# Reading a minibinder's interface with a HEPN domain protein

The target, a HEPN domain-containing protein from Candidatus Verstraetearchaeota: MIDHGEKIEFSIRRALSLLERLSELKEDQWDISAYKNALLARMEIQYIMAVIRLKTNNSLRTTARSKINAHAAVQLLKSLLAAPISEKTLDSLSQVDLFLGRFILSMRRRLDRNQKYRI

The starting design, a 64-residue minibinder: DLEELFESFKKLAKIASDKDARKFLSYIQERYTEFKSSDFFSPSEKEEIKRRFEEFSELIKKKQ

Backbone model:
């Protein structure tokens, strides 16, 4: 059977690619495409978390309360590629998930504001 | 890309316990709500996402 660690590494690399592209955008560059990519990135992160939960028989925890920025989220994903999968992996991914949730909300609010004033 | 993620979640849900599969449905439901409530997606895109969400939801219901 394929090692779940190898599948997770591939998925982390895909999420990292998406997040790096998003982190390079300034707020005036947030468009519908960026918003869609942020949604995809969050689904990818949540998929990775689901895989790890099954592999470690771990429940999702609410211990990750640090508010991180895009640069920190990218660094967390990079550090996960260098480390064995553990319960710390799930905590780090949970922080990235929380960041993406706030990021998506901010992007949506900006896009809604722009659309409202396009008259 | 989105199609690939739905298929990946479906494969994972098939091997998961009913409890874990319901948690995966919760993740997908949140994303679907964001897609559905947005004016940024075309009617065609929303219909495709709806179809895929309903397919995933039915898969989870059948595990009970």
């Amino acid at each position: 059977m394929i090692d779940h660690g190898e599948k997770i590494e591939f998925s982390i690399r895909r999420a990292l690619s998406l997040l790096e592209r998003l982190s390079e955008l300034k707020e005036d560059q947030w468009d519908i495409s960026a918003y869609k990519n942020a949604l995809l990135a969050r689904m990818e992160i949540q998929y990775i978390m689901a895989v790890i939960r099954l592999k470690t028989n771990n429940s999702l925890r609410t211990t990750a309360r640090s508010k991180i920025n895009a640069h920190a989220a990218v660094q967390l994903l990079k550090s996960l590629l260098a480390a064995p999968i553990s319960e710390k992996t799930l905590d780090s991914l949970s922080q990235v998930d929380l960041f993406l949730g706030r990021f998506i909300l901010s992007m949506r609010r900006r896009l809604d504001r722009n659309q409202k004033y396009r008259i | 890309d989105l199609e690939e993620l739905f298929e990946s979640f479906k494969k994972l849900a098939k091997i998961a316990s009913d409890k874990d599969a319901r948690k995966f449905l919760s993740y997908i439901q949140e994303r679907y709500t964001e897609f559905k409530s947005s004016d940024f997606f075309s009617p065609s895109e929303k219909e495709e996402i709806k179809r895929r969400f309903e397919e995933f939801s039915e898969l989870i219901k059948k595990k009970q």

The site is a largely helical face of the target. The binder's first two helices lie along a strip that includes target L39, L40, M43, Q46, Y47, A50 and L54. A binder loop carrying F40 and F41 settles around target Y35, and helix 3 reaches target K36.

Every structure and binding outcome here comes from computation, not measurement. Each round makes one swap in the working design, the best so far, and is judged against it.

## Helices 2 and 3

Q: Should K to E at position 23 count as a gain of binding?

A: No, it is predicted to lose a great deal. Binder K23 rests against target R53, so replacing its positive charge looks attractive. Yet the glutamate variant has no reliable pose, and the original contacts do not explain why.

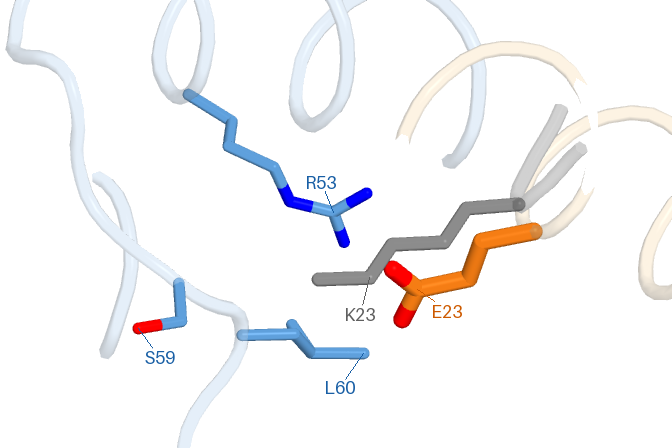
K to E at position 23, overlaid on the earlier pose near target R53, with the old side chain gray, the new one orange and target residues blue. Here and below, any dashes link polar atoms that lie close in one sampled model; a bond that most other predictions lack is treated as absent in the text.

Q: In short, what is the expected effect of Y to H at position 27?

A: Binding is expected to fall sharply. Binder Y27 lies against target Q46 and L60, while the histidine variant cannot be placed with confidence. The smaller, more polar ring may cover this surface too poorly.

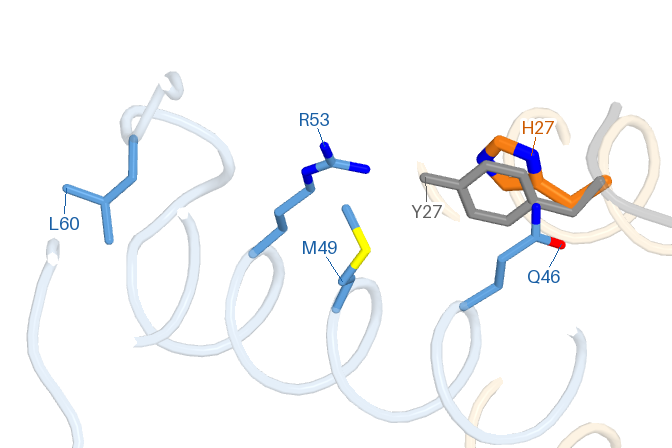
Y to H at position 27, beside target Q46, M49, R53 and L60.

Q: True or false: E to Q at position 45 makes a weaker binder.

A: True, much weaker in the prediction. Binder E45, on helix 3, forms a salt bridge with target K36, and no dependable pose emerges with glutamine. The shape is similar but the charge is gone, suggesting that the ion pair matters.

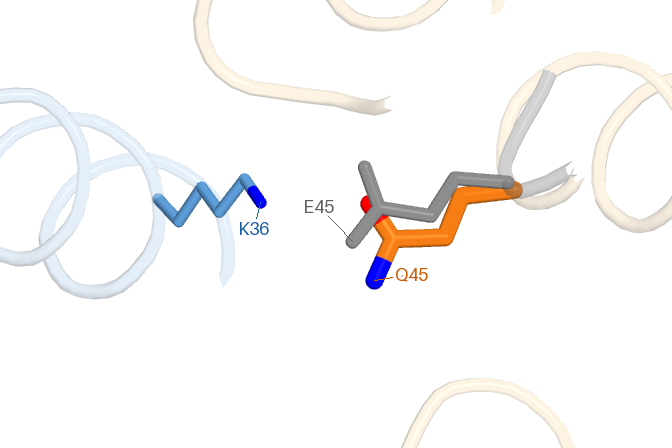
E to Q at position 45, overlaid on the earlier pose near target K36.

Q: Quick question: does K to R at position 23 help?

A: No, predicted binding stays about the same. Arginine keeps a positive charge near target R53 but gives up lysine's packing against it. Since glutamate fares so much worse, this spot appears to prefer a long, positive side chain despite its like-charged neighbor.

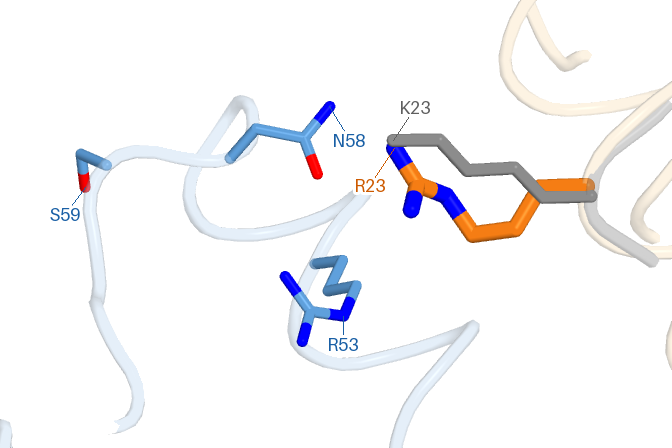
K to R at position 23, beside target R53, N58 and S59.

## The aromatic loop and the N-terminus

Q: Is F to I at position 40 a gain-of-binding swap?

A: No, it loses binding in the model. Binder F40 nestles among target I32, Y35, L111 and D112, whereas isoleucine leaves the pose uncertain. Being hydrophobic seems insufficient here, perhaps because a shorter, branched side chain cannot match a broad ring.

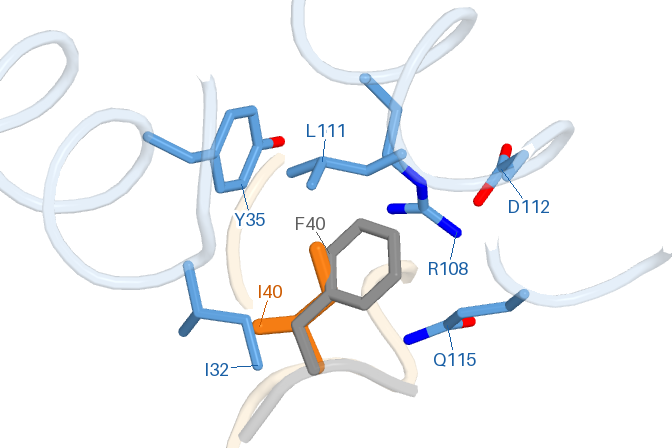
F to I at position 40, among target I32, Y35, L111 and D112.

Q: What should we expect from D to E at position 1?

A: It is expected to diminish binding. Binder D1, at the chain's tip, only grazes target L40, and the longer glutamate brushes both L40 and R14. Such faint contacts do not account for the decline.

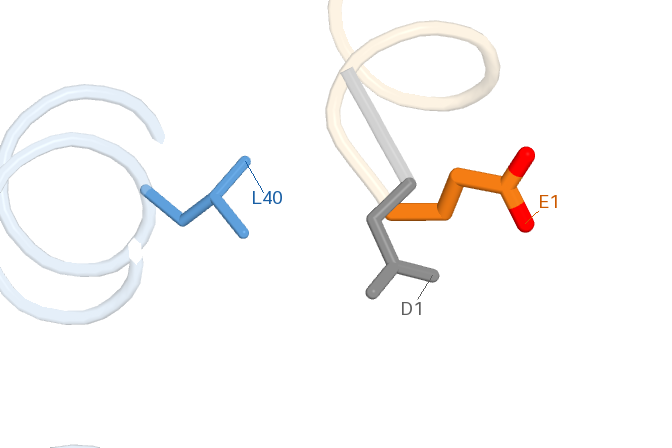
D to E at position 1, near target L40.

Q: True or false: F to N at position 40 weakens binding.

A: True, and the predicted loss is large. The ring that lies against target I32, Y35 and L111 gives way to a small polar amide, and no convincing pose remains. Asparagine probably offers these residues too little nonpolar surface.

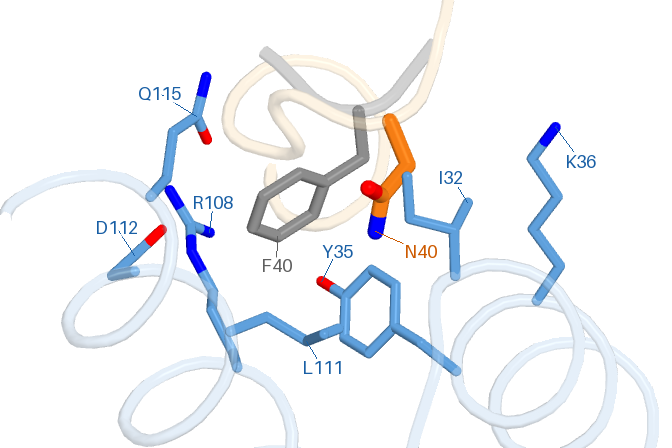
F to N at position 40, overlaid on the earlier pose among target I32, Y35 and L111.

Q: Does F to A at position 41 improve binding?

A: No, it is predicted to bind far worse. Binder F41 covers target Y35, K36 and L39, and trimming it to a methyl group leaves the complex without a trustworthy pose. This second loop ring likely serves as another anchor.

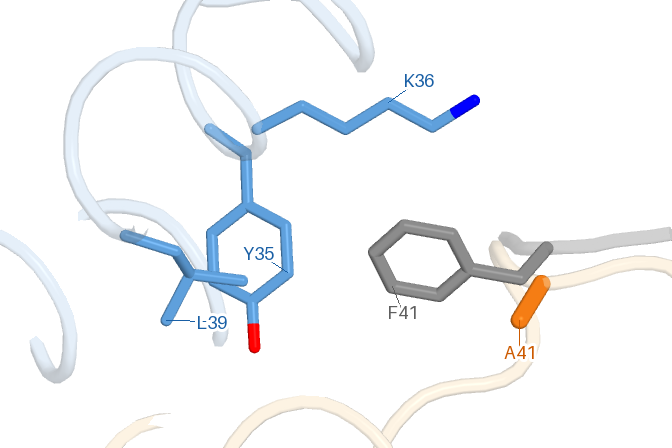
F to A at position 41, overlaid on the earlier pose near target Y35, K36 and L39.

Q: Should L to F at position 2 be considered a gain of binding?

A: Yes, it is predicted to gain. Near the start of helix 1, binder L2 reaches only target M43, while phenylalanine spreads across L39, L40 and M43, plausibly burying more of this greasy patch. Binder E30 gains a hydrogen bond to target Q46, and binder E34 links to target Y35 and R108, though binder F35 leaves target L39. F2 joins the working design.

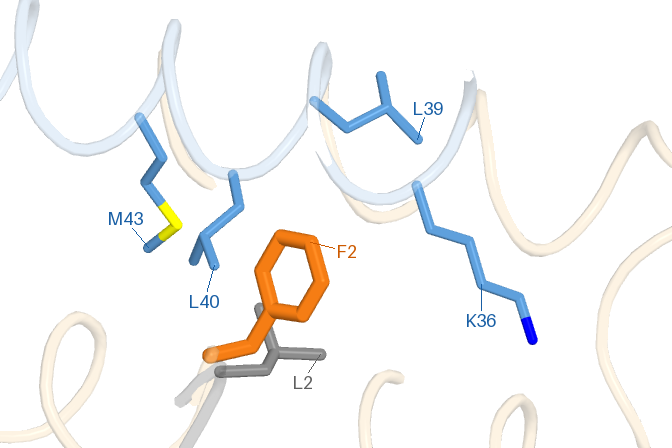
L to F at position 2, beside target L39, L40 and M43.

## Along helix 2

Q: Briefly, what is the expected effect of Y to Q at position 27?

A: A steep drop in binding is expected. Binder Y27 now leans on target Q46, and the glutamine variant finds no secure placement. Together with histidine, this suggests that hydrogen-bonding ability cannot stand in for tyrosine's large ring.

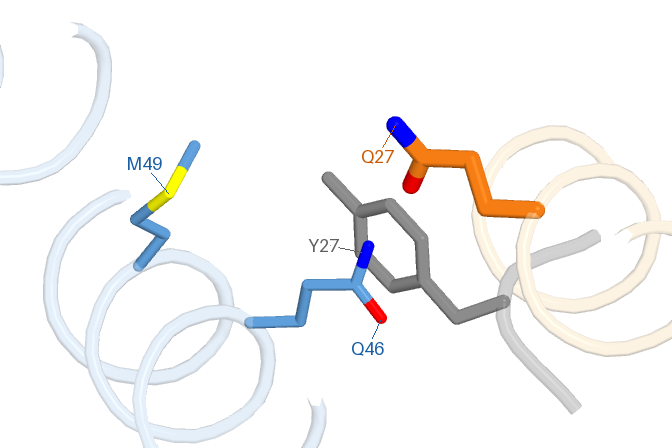
Y to Q at position 27, overlaid on the earlier pose near target Q46 and M49.

Q: True or false: R to F at position 31 makes the binder weaker.

A: False, it is predicted to become much stronger. Binder R31 touches target M43, and phenylalanine extends that contact to L39. An uncharged ring probably suits this hydrophobic patch better, especially with positive target R42 nearby. Binder Y27 also gains target M49 and binder E34 gains target I104, while binder S37 loses its hydrogen bonds to target R108. The working design now carries F2 and F31.

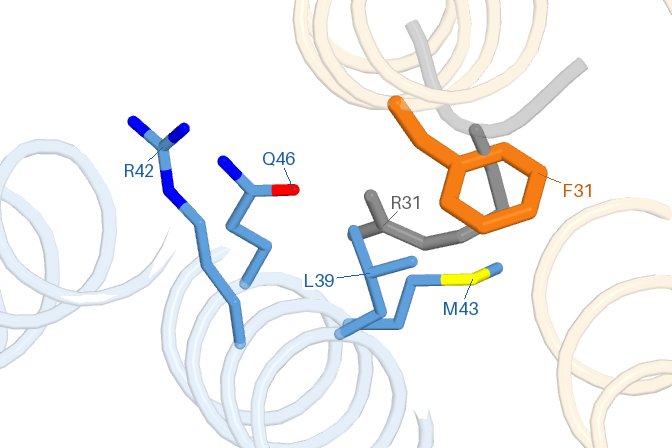
R to F at position 31, beside target L39, R42, M43 and Q46.

Q: Does D to N at position 20 make it bind better?

A: No, computed binding is far worse. Binder D20 sits against target L54 and hydrogen-bonds to target N58, but asparagine only skims these residues and R53. Binder A16 also loses target L54. The carboxylate may hold this end of helix 2 in place.

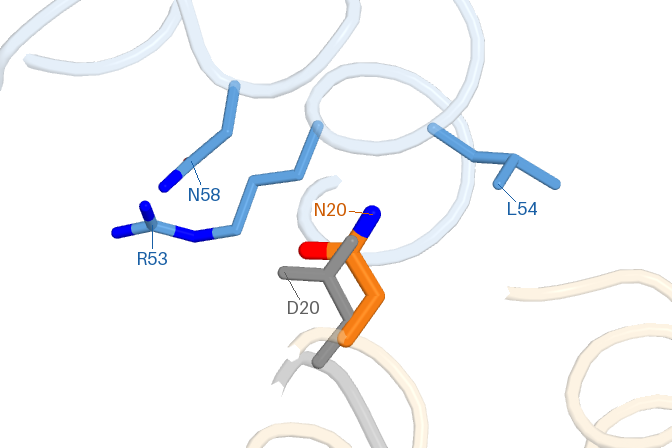
D to N at position 20, near target R53, L54 and N58.

## Across the helices and loops

Q: Does S to K at position 8 qualify as a gain of binding?

A: No, the prediction is neutral. On helix 1, lysine keeps serine's contact with target Y47 and adds a salt bridge to target E44, but it also approaches positive target R14. Attraction and repulsion may cancel, and the working design keeps S8.

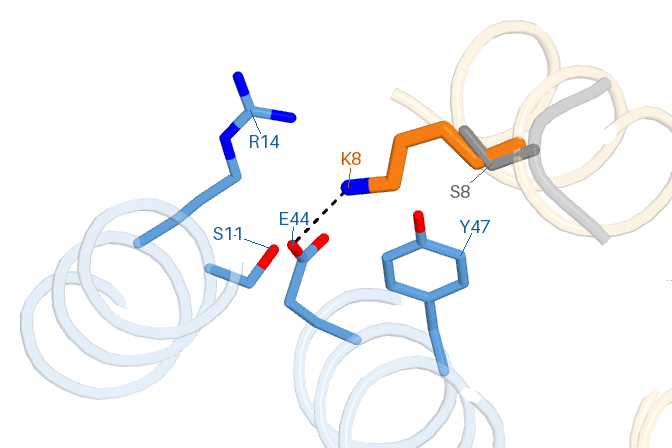
S to K at position 8, near target R14, E44 and Y47.

Q: What should F to Y at position 40 do?

A: It is expected to have little effect. Tyrosine retains the packing on target I32, Y35, L111 and D112, loses Q115, and adds hydrogen bonds to D112 and the backbone of L111 and D112. These may merely replace bonds to water, leaving the ring as the main contributor. F40 stays.

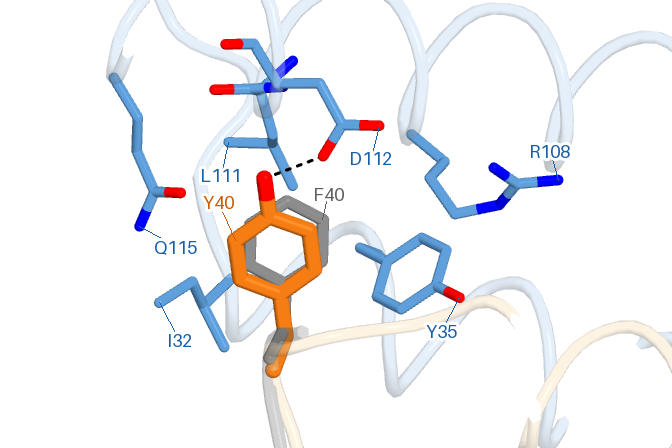
F to Y at position 40, among target I32, Y35, L111, D112 and Q115.

Q: True or false: Y to F at position 27 gives a weaker binder.

A: True, it is modelled as weaker. Tyrosine contacts target Q46 and M49, whereas phenylalanine meets L39, R42, M43 and Q46 in a different binder pose. Only a hydroxyl is removed, so that group may help set the orientation, although no hydrogen bond from it is evident.

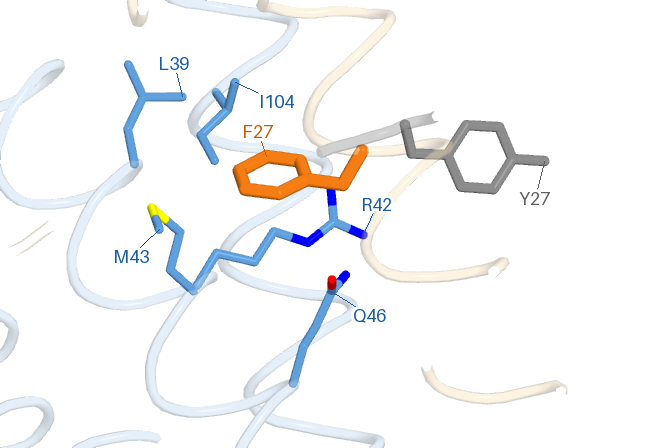
Y to F at position 27, with the old binder overlaid on the new pose near target L39, R42, M43 and Q46.

Q: Is binding any better with F to D at position 6?

A: No, it is predicted to be much worse. Binder F6 scarcely meets target M43, and aspartate makes no lasting target contact. However, the pose shifts, and binder F2 loses target L39, L40 and M43. F6 may support the binder's own packing and so position its neighbors.

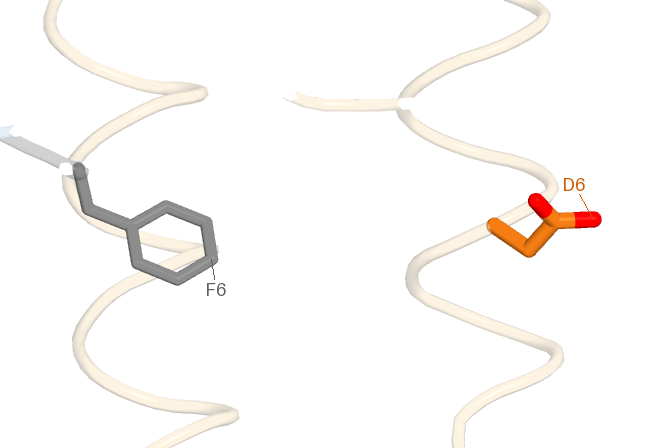
F to D at position 6, with the old binder overlaid on the new pose and no target residue close enough to draw.

Q: With F2 and F31 in place, is F to N at position 40 a gain of binding?

A: No, the predicted loss is again large. Asparagine touches target Y35 and L111 and hydrogen-bonds to Q115, but surrenders the packing on I32 and D112 and the backbone bond to K36. A new polar contact apparently cannot repay the missing ring.

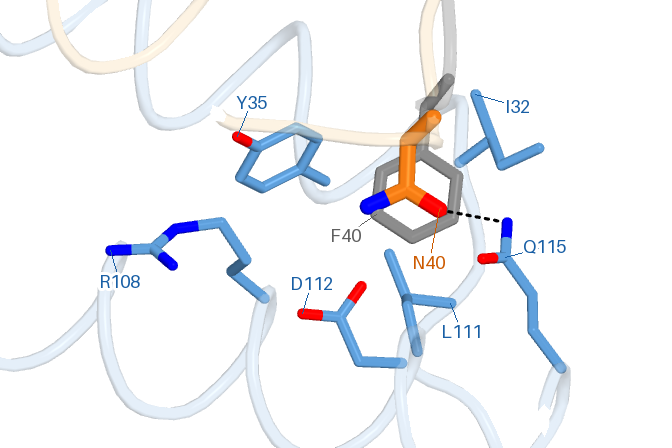
F to N at position 40, among target I32, Y35, L111, D112 and Q115.

Q: What effect is expected from A to V at position 16?

A: Binding is expected to diminish greatly. In the loop after helix 1, both alanine and valine touch target L54, but with valine, binder L12, D20 and F24 all lose that residue. The extra bulk seems to act as a wedge.

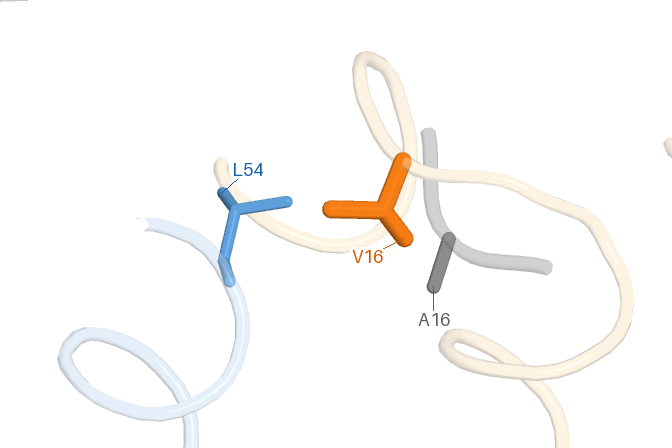
A to V at position 16, beside target L54.

## What this target wants

The best design overall carries L to F at position 2 and R to F at position 31: DFEELFESFKKLAKIASDKDARKFLSYIQEFYTEFKSSDFFSPSEKEEIKRRFEEFSELIKKKQ

It is predicted to bind far better than the starting design, with a confidently modelled interface.

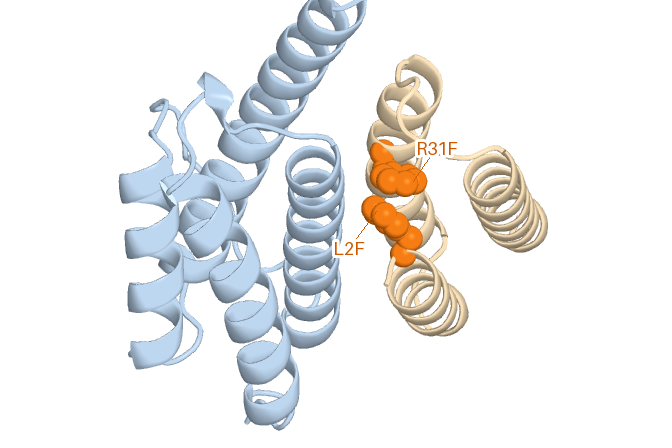
The final complex, with the target pale blue, the binder pale orange and the side chains that differ from the start as orange spheres.

The predictions favor phenylalanine at binder positions 2 and 31, covering the hydrophobic patch around target L39 and M43. They also favor aromatic rings around target Y35, with phenylalanine or tyrosine at binder position 40 and phenylalanine at 41. Tyrosine at 27, against target Q46 and M49, beats every replacement tried. Binder L5, F9, L12 and F24 line the strip from target M43 to L54, though no swap tests them.

At the edges, the predictions favor keeping binder E45 paired with target K36, binder D20 beside target N58, and lysine or arginine at binder position 23. Position 16 does best staying small, position 8 accepts serine or lysine, and binder D1 and F6 are worth keeping despite their slight contact.

The predictions disfavor shrinking the interface rings, neutralizing binder D20 or E45, making position 23 acidic, and crowding target L54. Here, added salt bridges and hydrogen bonds alone bring no predicted gain, while wider aromatic cover of the target's hydrophobic patch does.